The starting design is a 90-residue minibinder that lays its first helix against a bacterial four helix bundle protein. All structures and outcomes here come from computation, and none from laboratory measurement.

Target sequence: MSNNQNNKKYDLEDRTLEFGKKIIHLAKDLPKNTINFNLCDQVIRSGTSMGANYREANETETKKDFSFRIRICRKEGKETIYWLQLIEEANPELKNKITPLLQETTELVKIFAAILEKSR

Starting design: ESEEEREVRISLQGLNFKQFRATVRRLMERLRELLAQGGVSEADRREIMAEFEEAKAEFERNIKGDGGDDNPDEDDAEDLIADFKEVFAQ

Predicted starting complex, target first:
Amino acid sequence: MSNNQNNKKYDLEDRTLEFGKKIIHLAKDLPKNTINFNLCDQVIRSGTSMGANYREANETETKKDFSFRIRICRKEGKETIYWLQLIEEANPELKNKITPLLQETTELVKIFAAILEKSR
Amino acid sequence: ESEEEREVRISLQGLNFKQFRATVRRLMERLRELLAQGGVSEADRREIMAEFEEAKAEFERNIKGDGGDDNPDEDDAEDLIADFKEVFAQ
Repeated sequence: MSNNQNNKKYDLEDRTLEFGKKIIHLAKDLPKNTINFNLCDQVIRSGTSMGANYREANETETKKDFSFRIRICRKEGKETIYWLQLIEEANPELKNKITPLLQETTELVKIFAAILEKSR
Repeated sequence: ESEEEREVRISLQGLNFKQFRATVRRLMERLRELLAQGGVSEADRREIMAEFEEAKAEFERNIKGDGGDDNPDEDDAEDLIADFKEVFAQ
């Protein structure tokens, strides 16, 4: 049985992991205040959940279960966009760090939508 | 092929193989159960082989639609097919 490193055919698993790491790094850069603690909790949950749900999708054996998990990936990506926009509002000095994450999240949401469309 | 198109294709290839694998594993389990009960009737053999061939044809159609790129599941599919044939021949 191959381990995860030997079965690297799912490039999107690595891509969503790297995105989750970038979310964690942004969270570490947020000024510590009550507003940012709340926003940080939300964006970490949604931003790391995309990759977790995509990995679950890749373990499914039916189109129904696969599509269910991909819909969750898309939902978490859309939610992450929302939290990133609120973090930008609360922390305008971090715009240069947030803009690439917004761009990447938007691209990931497009990919999940395309997977759902082509799986019909 | 764009990066988006590749990521979509790889995701769907994985699903197609897992569906095939699940079907073949179920058929092998049924063969093993019947063998344990004293053997597999000709009617059951025809039914199981027909279902296997249908699943194999569906999987092979999905591979062909990928434009000839090396599909990492092809080796695993060949092993699975060989396992099925070994059980079926008993």

Near the beginning of helix 1, binder E4, R6 and E7 form salt bridges with target K110, D11 and R15, respectively. Binder V8, L12 and L15 make a hydrophobic stripe across target A114, I115, K118, S119, K63 and F66, while binder S11 hydrogen bonds to target Y54. Farther along, binder K18 reaches the place where a target helix turns into a loop, N58 to E61. Each mutant is compared with the template, meaning the best design so far.

The first mutant changes I to W at position 10 and K to S at position 18. Both original residues touch target Y10, and the lysine also hydrogen bonds to the backbone of target N58. The pair is expected to lower affinity sharply. No reliable bound arrangement emerges, so new contacts cannot be read. Serine may be too short to do the lysine's work, though the bulky tryptophan could also be responsible.

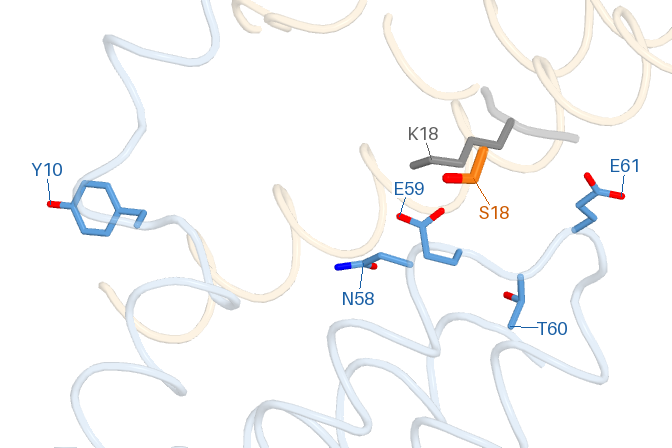
K to S at position 18, with the old side chain gray, the new one orange, and target Y10 and N58 to E61 blue. These views use one predicted model apiece and draw its polar contacts as dashes; some don't hold up in repeat predictions, and the text doesn't count them.

Another mutant combines I to F at position 10, K to Y at position 18 and D to N at position 73, where the aspartate pairs with target K9. This variant is predicted to bind much more weakly than the template. Its placement on the target is uncertain. Two charged contacts are removed at once, and their effects cannot be separated from that of the phenylalanine.

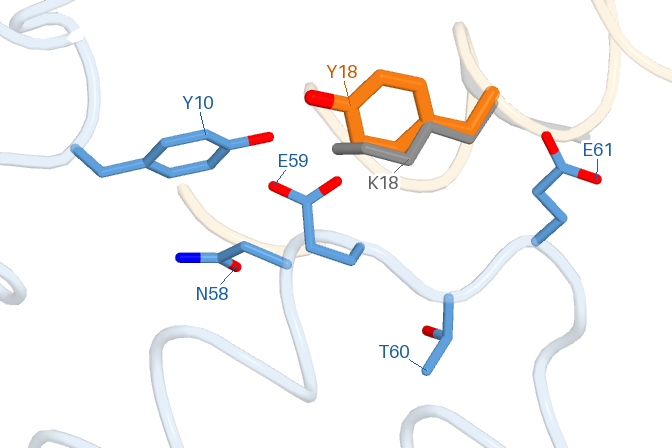
K to Y at position 18, laid onto the earlier design's pose beside target Y10 and N58 to E61.

K to R at position 18 alters only the lysine lying along target N58, E59 and E61. The predicted verdict is greatly improved binding. Arginine keeps the hydrogen bond to target Y10 and bonds to the backbone of target A57, N58 and T60, although binder R21 loses its salt bridge to target E61. The end of a helix exposes backbone carbonyls, and the guanidinium group probably succeeds by donating to several at once. This mutant becomes the template.

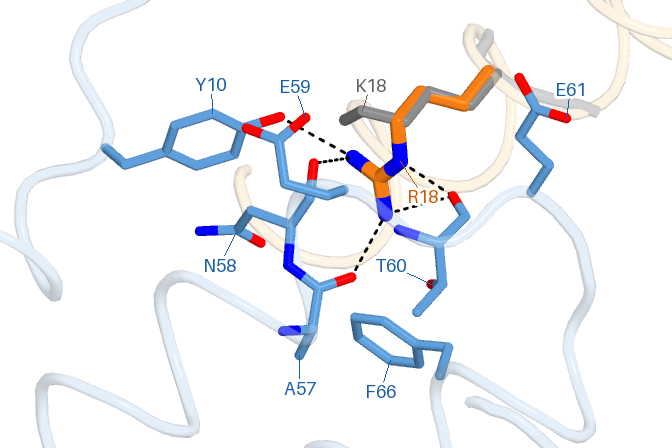
K to R at position 18, with target Y10, A57 to E61 and F66.

R to Y at position 18 exchanges that backbone-binding arginine for an aromatic residue. The computed binding outlook is strongly negative, and the model cannot place the binder with confidence. A rigid, neutral ring with one hydroxyl presumably cannot serve the several carbonyls that arginine reaches.

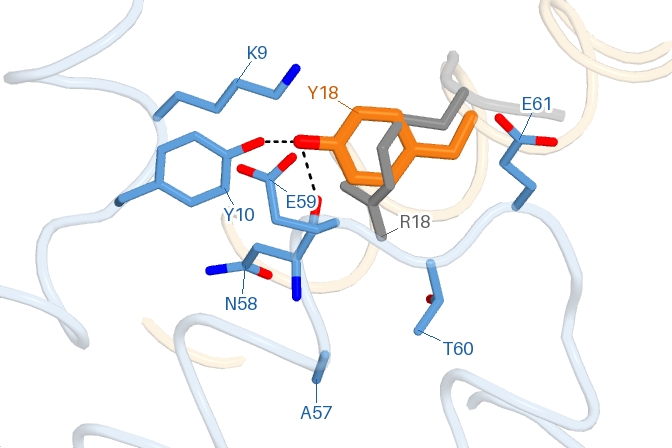
R to Y at position 18, near target K9, Y10 and A57 to E61.

The next mutant carries E to G at position 4, E to L at position 7 and D to Y at position 73. In the template, both glutamates rest against target I111, binder E7 also pairs with target R15, and binder D73 has no lasting contact. In silico, the combination should raise affinity. The leucine settles against target D11 and L12, the tyrosine lies on target K9, and the glycine only grazes target I111. Binder D76 gains a salt bridge to target K9, binder I10 shifts from target Y10 to K8, and binder R18 loses its bond to target Y10. Better packing near the target's amino terminus may explain the gain, but no single replacement can be credited. All three enter the template.

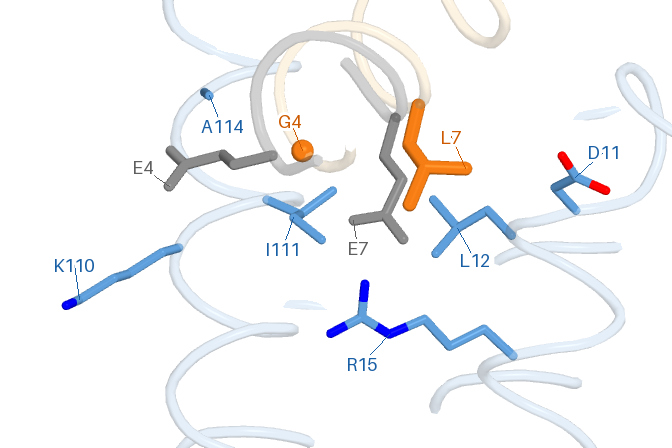
E to L at position 7 and E to G at position 4, with target D11, L12, R15, K110 and I111.

D to E at position 75 lengthens a helix 3 residue that has no stable partner on the target. Once this replacement is made, the binder is predicted to grip about as tightly as the template does. Glutamate finds no partner either, which probably explains the tolerance. The template keeps D75.

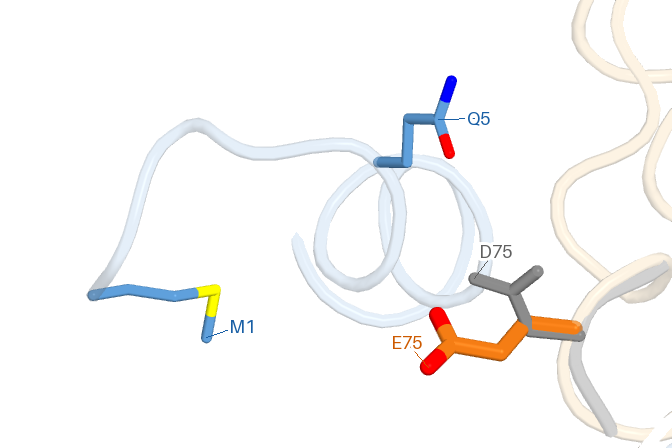
D to E at position 75, shown with target M1 and Q5.

L to V at position 7 and L to K at position 12 affect two leucines, the former touching target D11 and L12, the latter target K118 and S119. Together they are expected to reduce affinity severely, and they yield no trustworthy complex. Valine has less reach, and the new lysine may be repelled by target K118. Either could contribute.

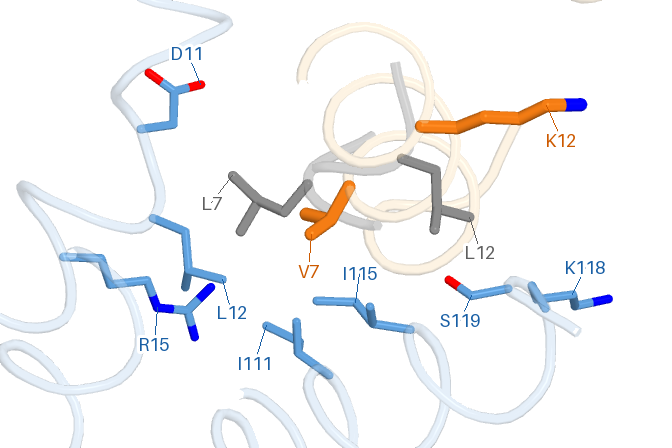
L to V at position 7 and L to K at position 12, with target D11, L12, K118 and S119.

A triple mutant changes R to L at position 6, R to V at position 18 and D to L at position 76. The old residues engage, in order, target D11, the target backbone around N58, and target K9. The variant is predicted to show far weaker binding than the template. No dependable pose is found. Losing R18 is a plausible cause, given the tyrosine result at that position, but two salt bridges are removed with it.

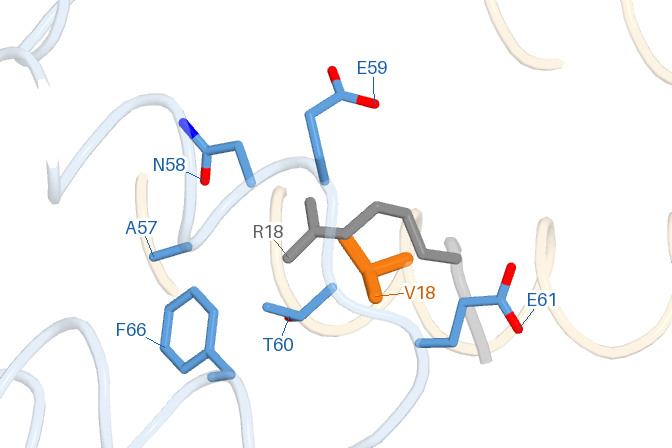
R to V at position 18, beside target A57 to E61 and F66.

S to F at position 11 replaces the serine that bonds to target Y54 and sits against target I115. The modelled verdict is greatly reduced binding, with no well-defined docking. Phenylalanine lacks the hydroxyl and is probably too large for a spot where the two proteins approach closely.

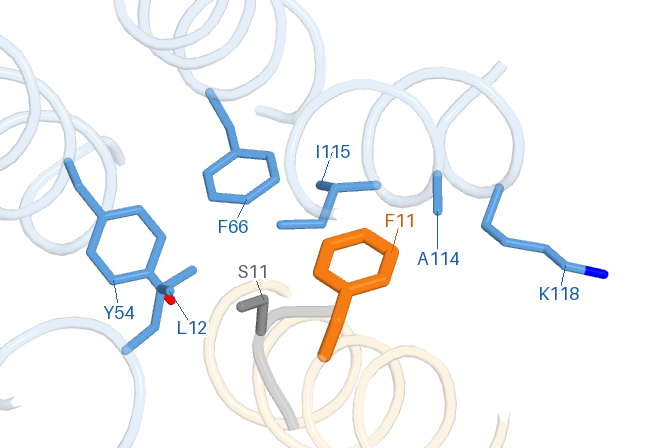
S to F at position 11, among target L12, Y54, F66 and I115.

L to A at position 15 comes with Q to M at position 19. The leucine contacts target K63 and F66, whereas the glutamine only brushes target E61 to K63. The predicted binding outlook is neutral. Alanine still touches target F66, and methionine lies along target T62 and K63, so the longer residue may make up for the shorter one a helical turn away. Neither is retained.

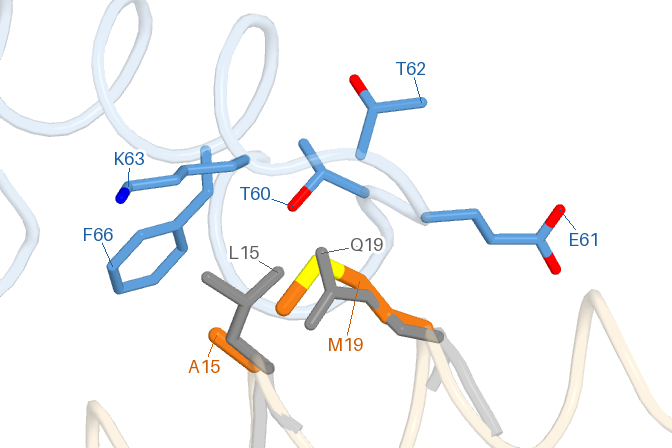
L to A at position 15 and Q to M at position 19, with target T60 to K63 and F66.

N to Y at position 16 and Q to I at position 19 alter the rim of the interface, where the asparagine has no regular contact and the glutamine skims target E61 to K63. In silico, this pair should raise affinity. Yet tyrosine scarcely reaches target K118, and isoleucine touches as lightly as glutamine does, so the contacts do not explain the gain. Both replacements pass into the template.

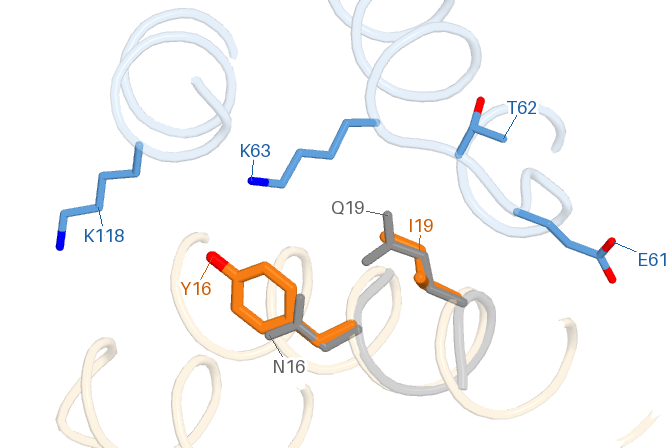
Q to I at position 19 and N to Y at position 16, with target E61, T62, K63 and K118.

Three aromatic residues arrive through L to F at position 7, V to W at position 8 and L to Y at position 12. The valine sits on target I111, A114 and I115, between leucines that cover target D11 and L12 on one side and target K118 and S119 on the other. With these replacements, the binder is predicted to hold the target much more loosely. New contacts do form: phenylalanine reaches target I111, and tyrosine meets target F66 and bonds to the backbone of target I115 and S119. However, tryptophan trades target I111 for K118, binder S11 leaves target I115, and binder R6 loses its salt bridge. The combined bulk may keep the helix from seating closely.

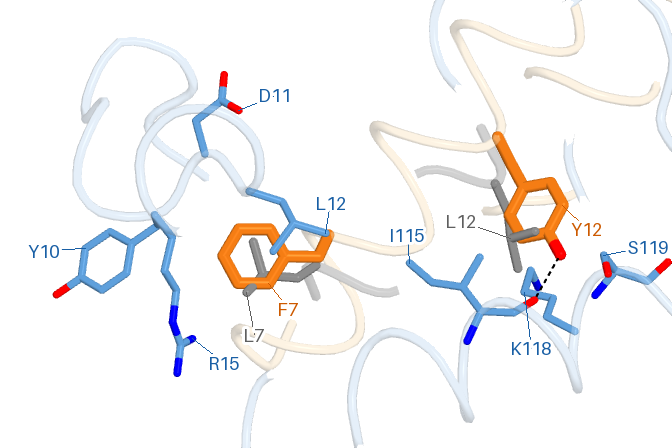
L to Y at position 12 and L to F at position 7, with target D11, L12, I115, K118 and S119.

V to M at position 8 changes only the valine on target I111, A114 and I115. It is expected to lower affinity greatly. Like tryptophan, methionine touches target K118 in place of I111, and binder S11 again parts from target I115. This patch appears to prefer a compact side chain branched close to the backbone.

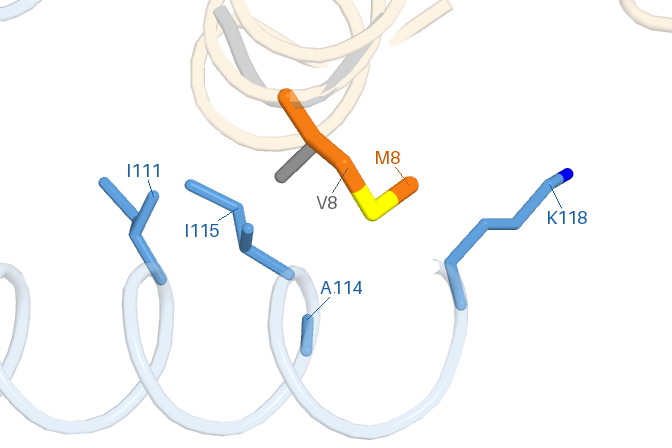
V to M at position 8, against target I111, A114, I115 and K118.

L to E at position 15 and I to L at position 19 replace the leucine on target K63 and F66 and the isoleucine lightly touching target E61 to K63. This variant is predicted to bind more weakly than the template. Glutamate retains only target F66, forming no salt bridge with target K63, while the new leucine meets target T62. Binder R18 gains a bond to target N58 but loses the one to the backbone of target A57. A carboxylate beside an aromatic ring may be costly, though position 19 could share the blame.

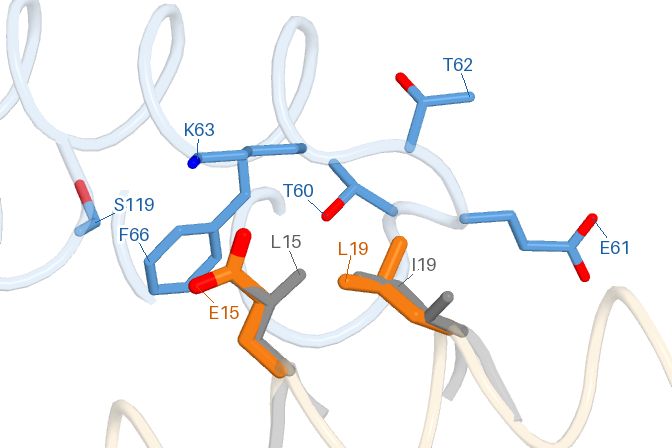
L to E at position 15 and I to L at position 19, with target T62, K63 and F66.

E to T at position 3 removes a negative charge lying near another, target D11. The computed verdict is reduced binding. Threonine makes only glancing contact with target R15, binder I10 picks up target K9, and binder V8 loses target I111. Perhaps the glutamate's attraction to nearby target R15 outweighs the apparent repulsion.

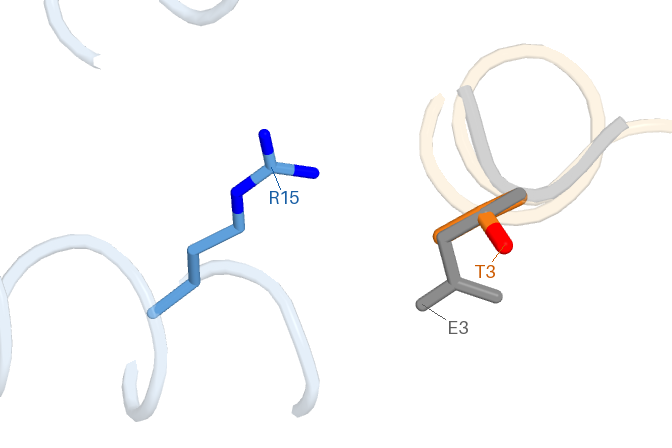
E to T at position 3, near target R15.

L to D at position 7 and I to Y at position 10 replace the leucine on target D11 and L12 and the isoleucine on target K8. The modelled binding outlook is negative. Aspartate keeps target L12 and pairs with target R15, while tyrosine moves onto target K9, and binder D70 loses its salt bridge to target K8. The new ion pair apparently fails to repay the contacts given up.

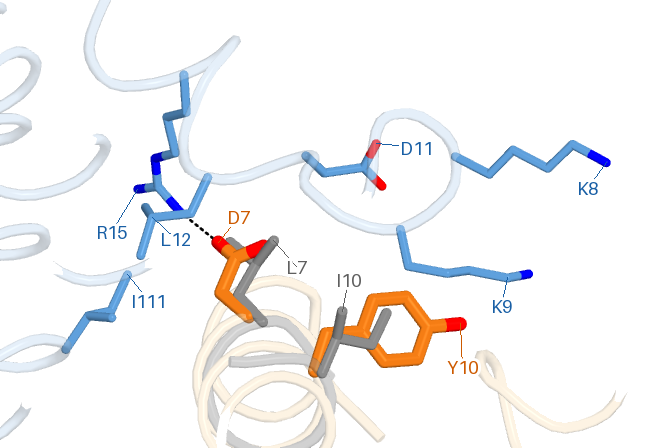
L to D at position 7 and I to Y at position 10, with target K8, K9, D11, L12 and R15.

V to I at position 8 enlarges the residue on target I111, A114 and I115, and D to A at position 66 trims a helix 2 residue with no persistent target contact. In silico, the pair should leave affinity about the same. Isoleucine preserves all three contacts and adds target K118, while alanine remains unengaged. This fits a preference for beta branching at position 8. The template is unchanged.

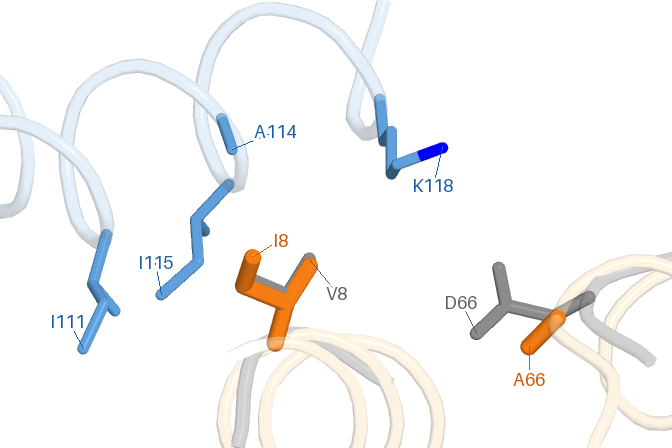
V to I at position 8 and D to A at position 66, with target I111, A114, I115 and K118.

The best design of the series therefore carries G4, L7, Y16, R18, I19 and Y73. Its interface is confidently modelled, and it is predicted to bind far better than the starting design.

Final design: ESEGERLVRISLQGLYFRIFRATVRRLMERLRELLAQGGVSEADRREIMAEFEEAKAEFERNIKGDGGDDNPYEDDAEDLIADFKEVFAQ

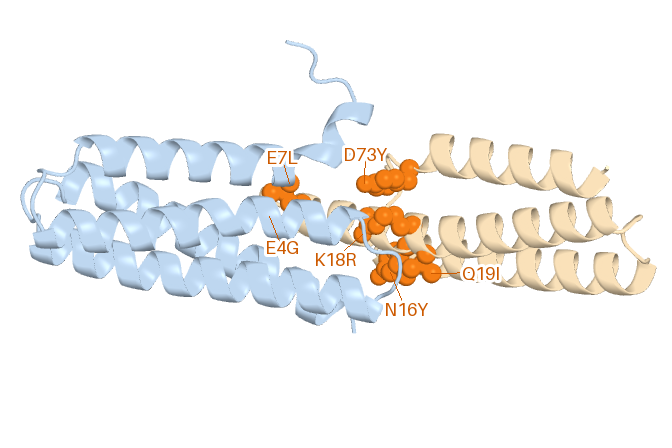
The whole final complex, with the target pale blue, the binder pale orange, and side chains that differ from the start as orange spheres.

Against this target, the predictions favor an interface carried by binder helix 1. Its clearest preference is arginine at position 18, donating hydrogen bonds to the backbone of target A57, N58 and T60. Position 11 suits a small hydrogen-bonding serine facing target Y54, and position 8 suits valine or isoleucine on target I111, A114 and I115. Leucines at positions 7, 12 and 15 complete the packing, while binder Y73 and D76 engage target K9, although the evidence for these, as for binder Y16 and I19, comes only from combined replacements.

The predictions argue against tyrosine or short residues at position 18, a large ring at 11, methionine at 8, and aromatic crowding across 7, 8 and 12. Mutants that put charge in place of the three leucines also fare poorly, whereas the peripheral glutamate at position 3 is worth keeping despite its like-charged neighbor. Overall, the predictions favor side chains that let the helix sit closely over larger ones that merely add contacts.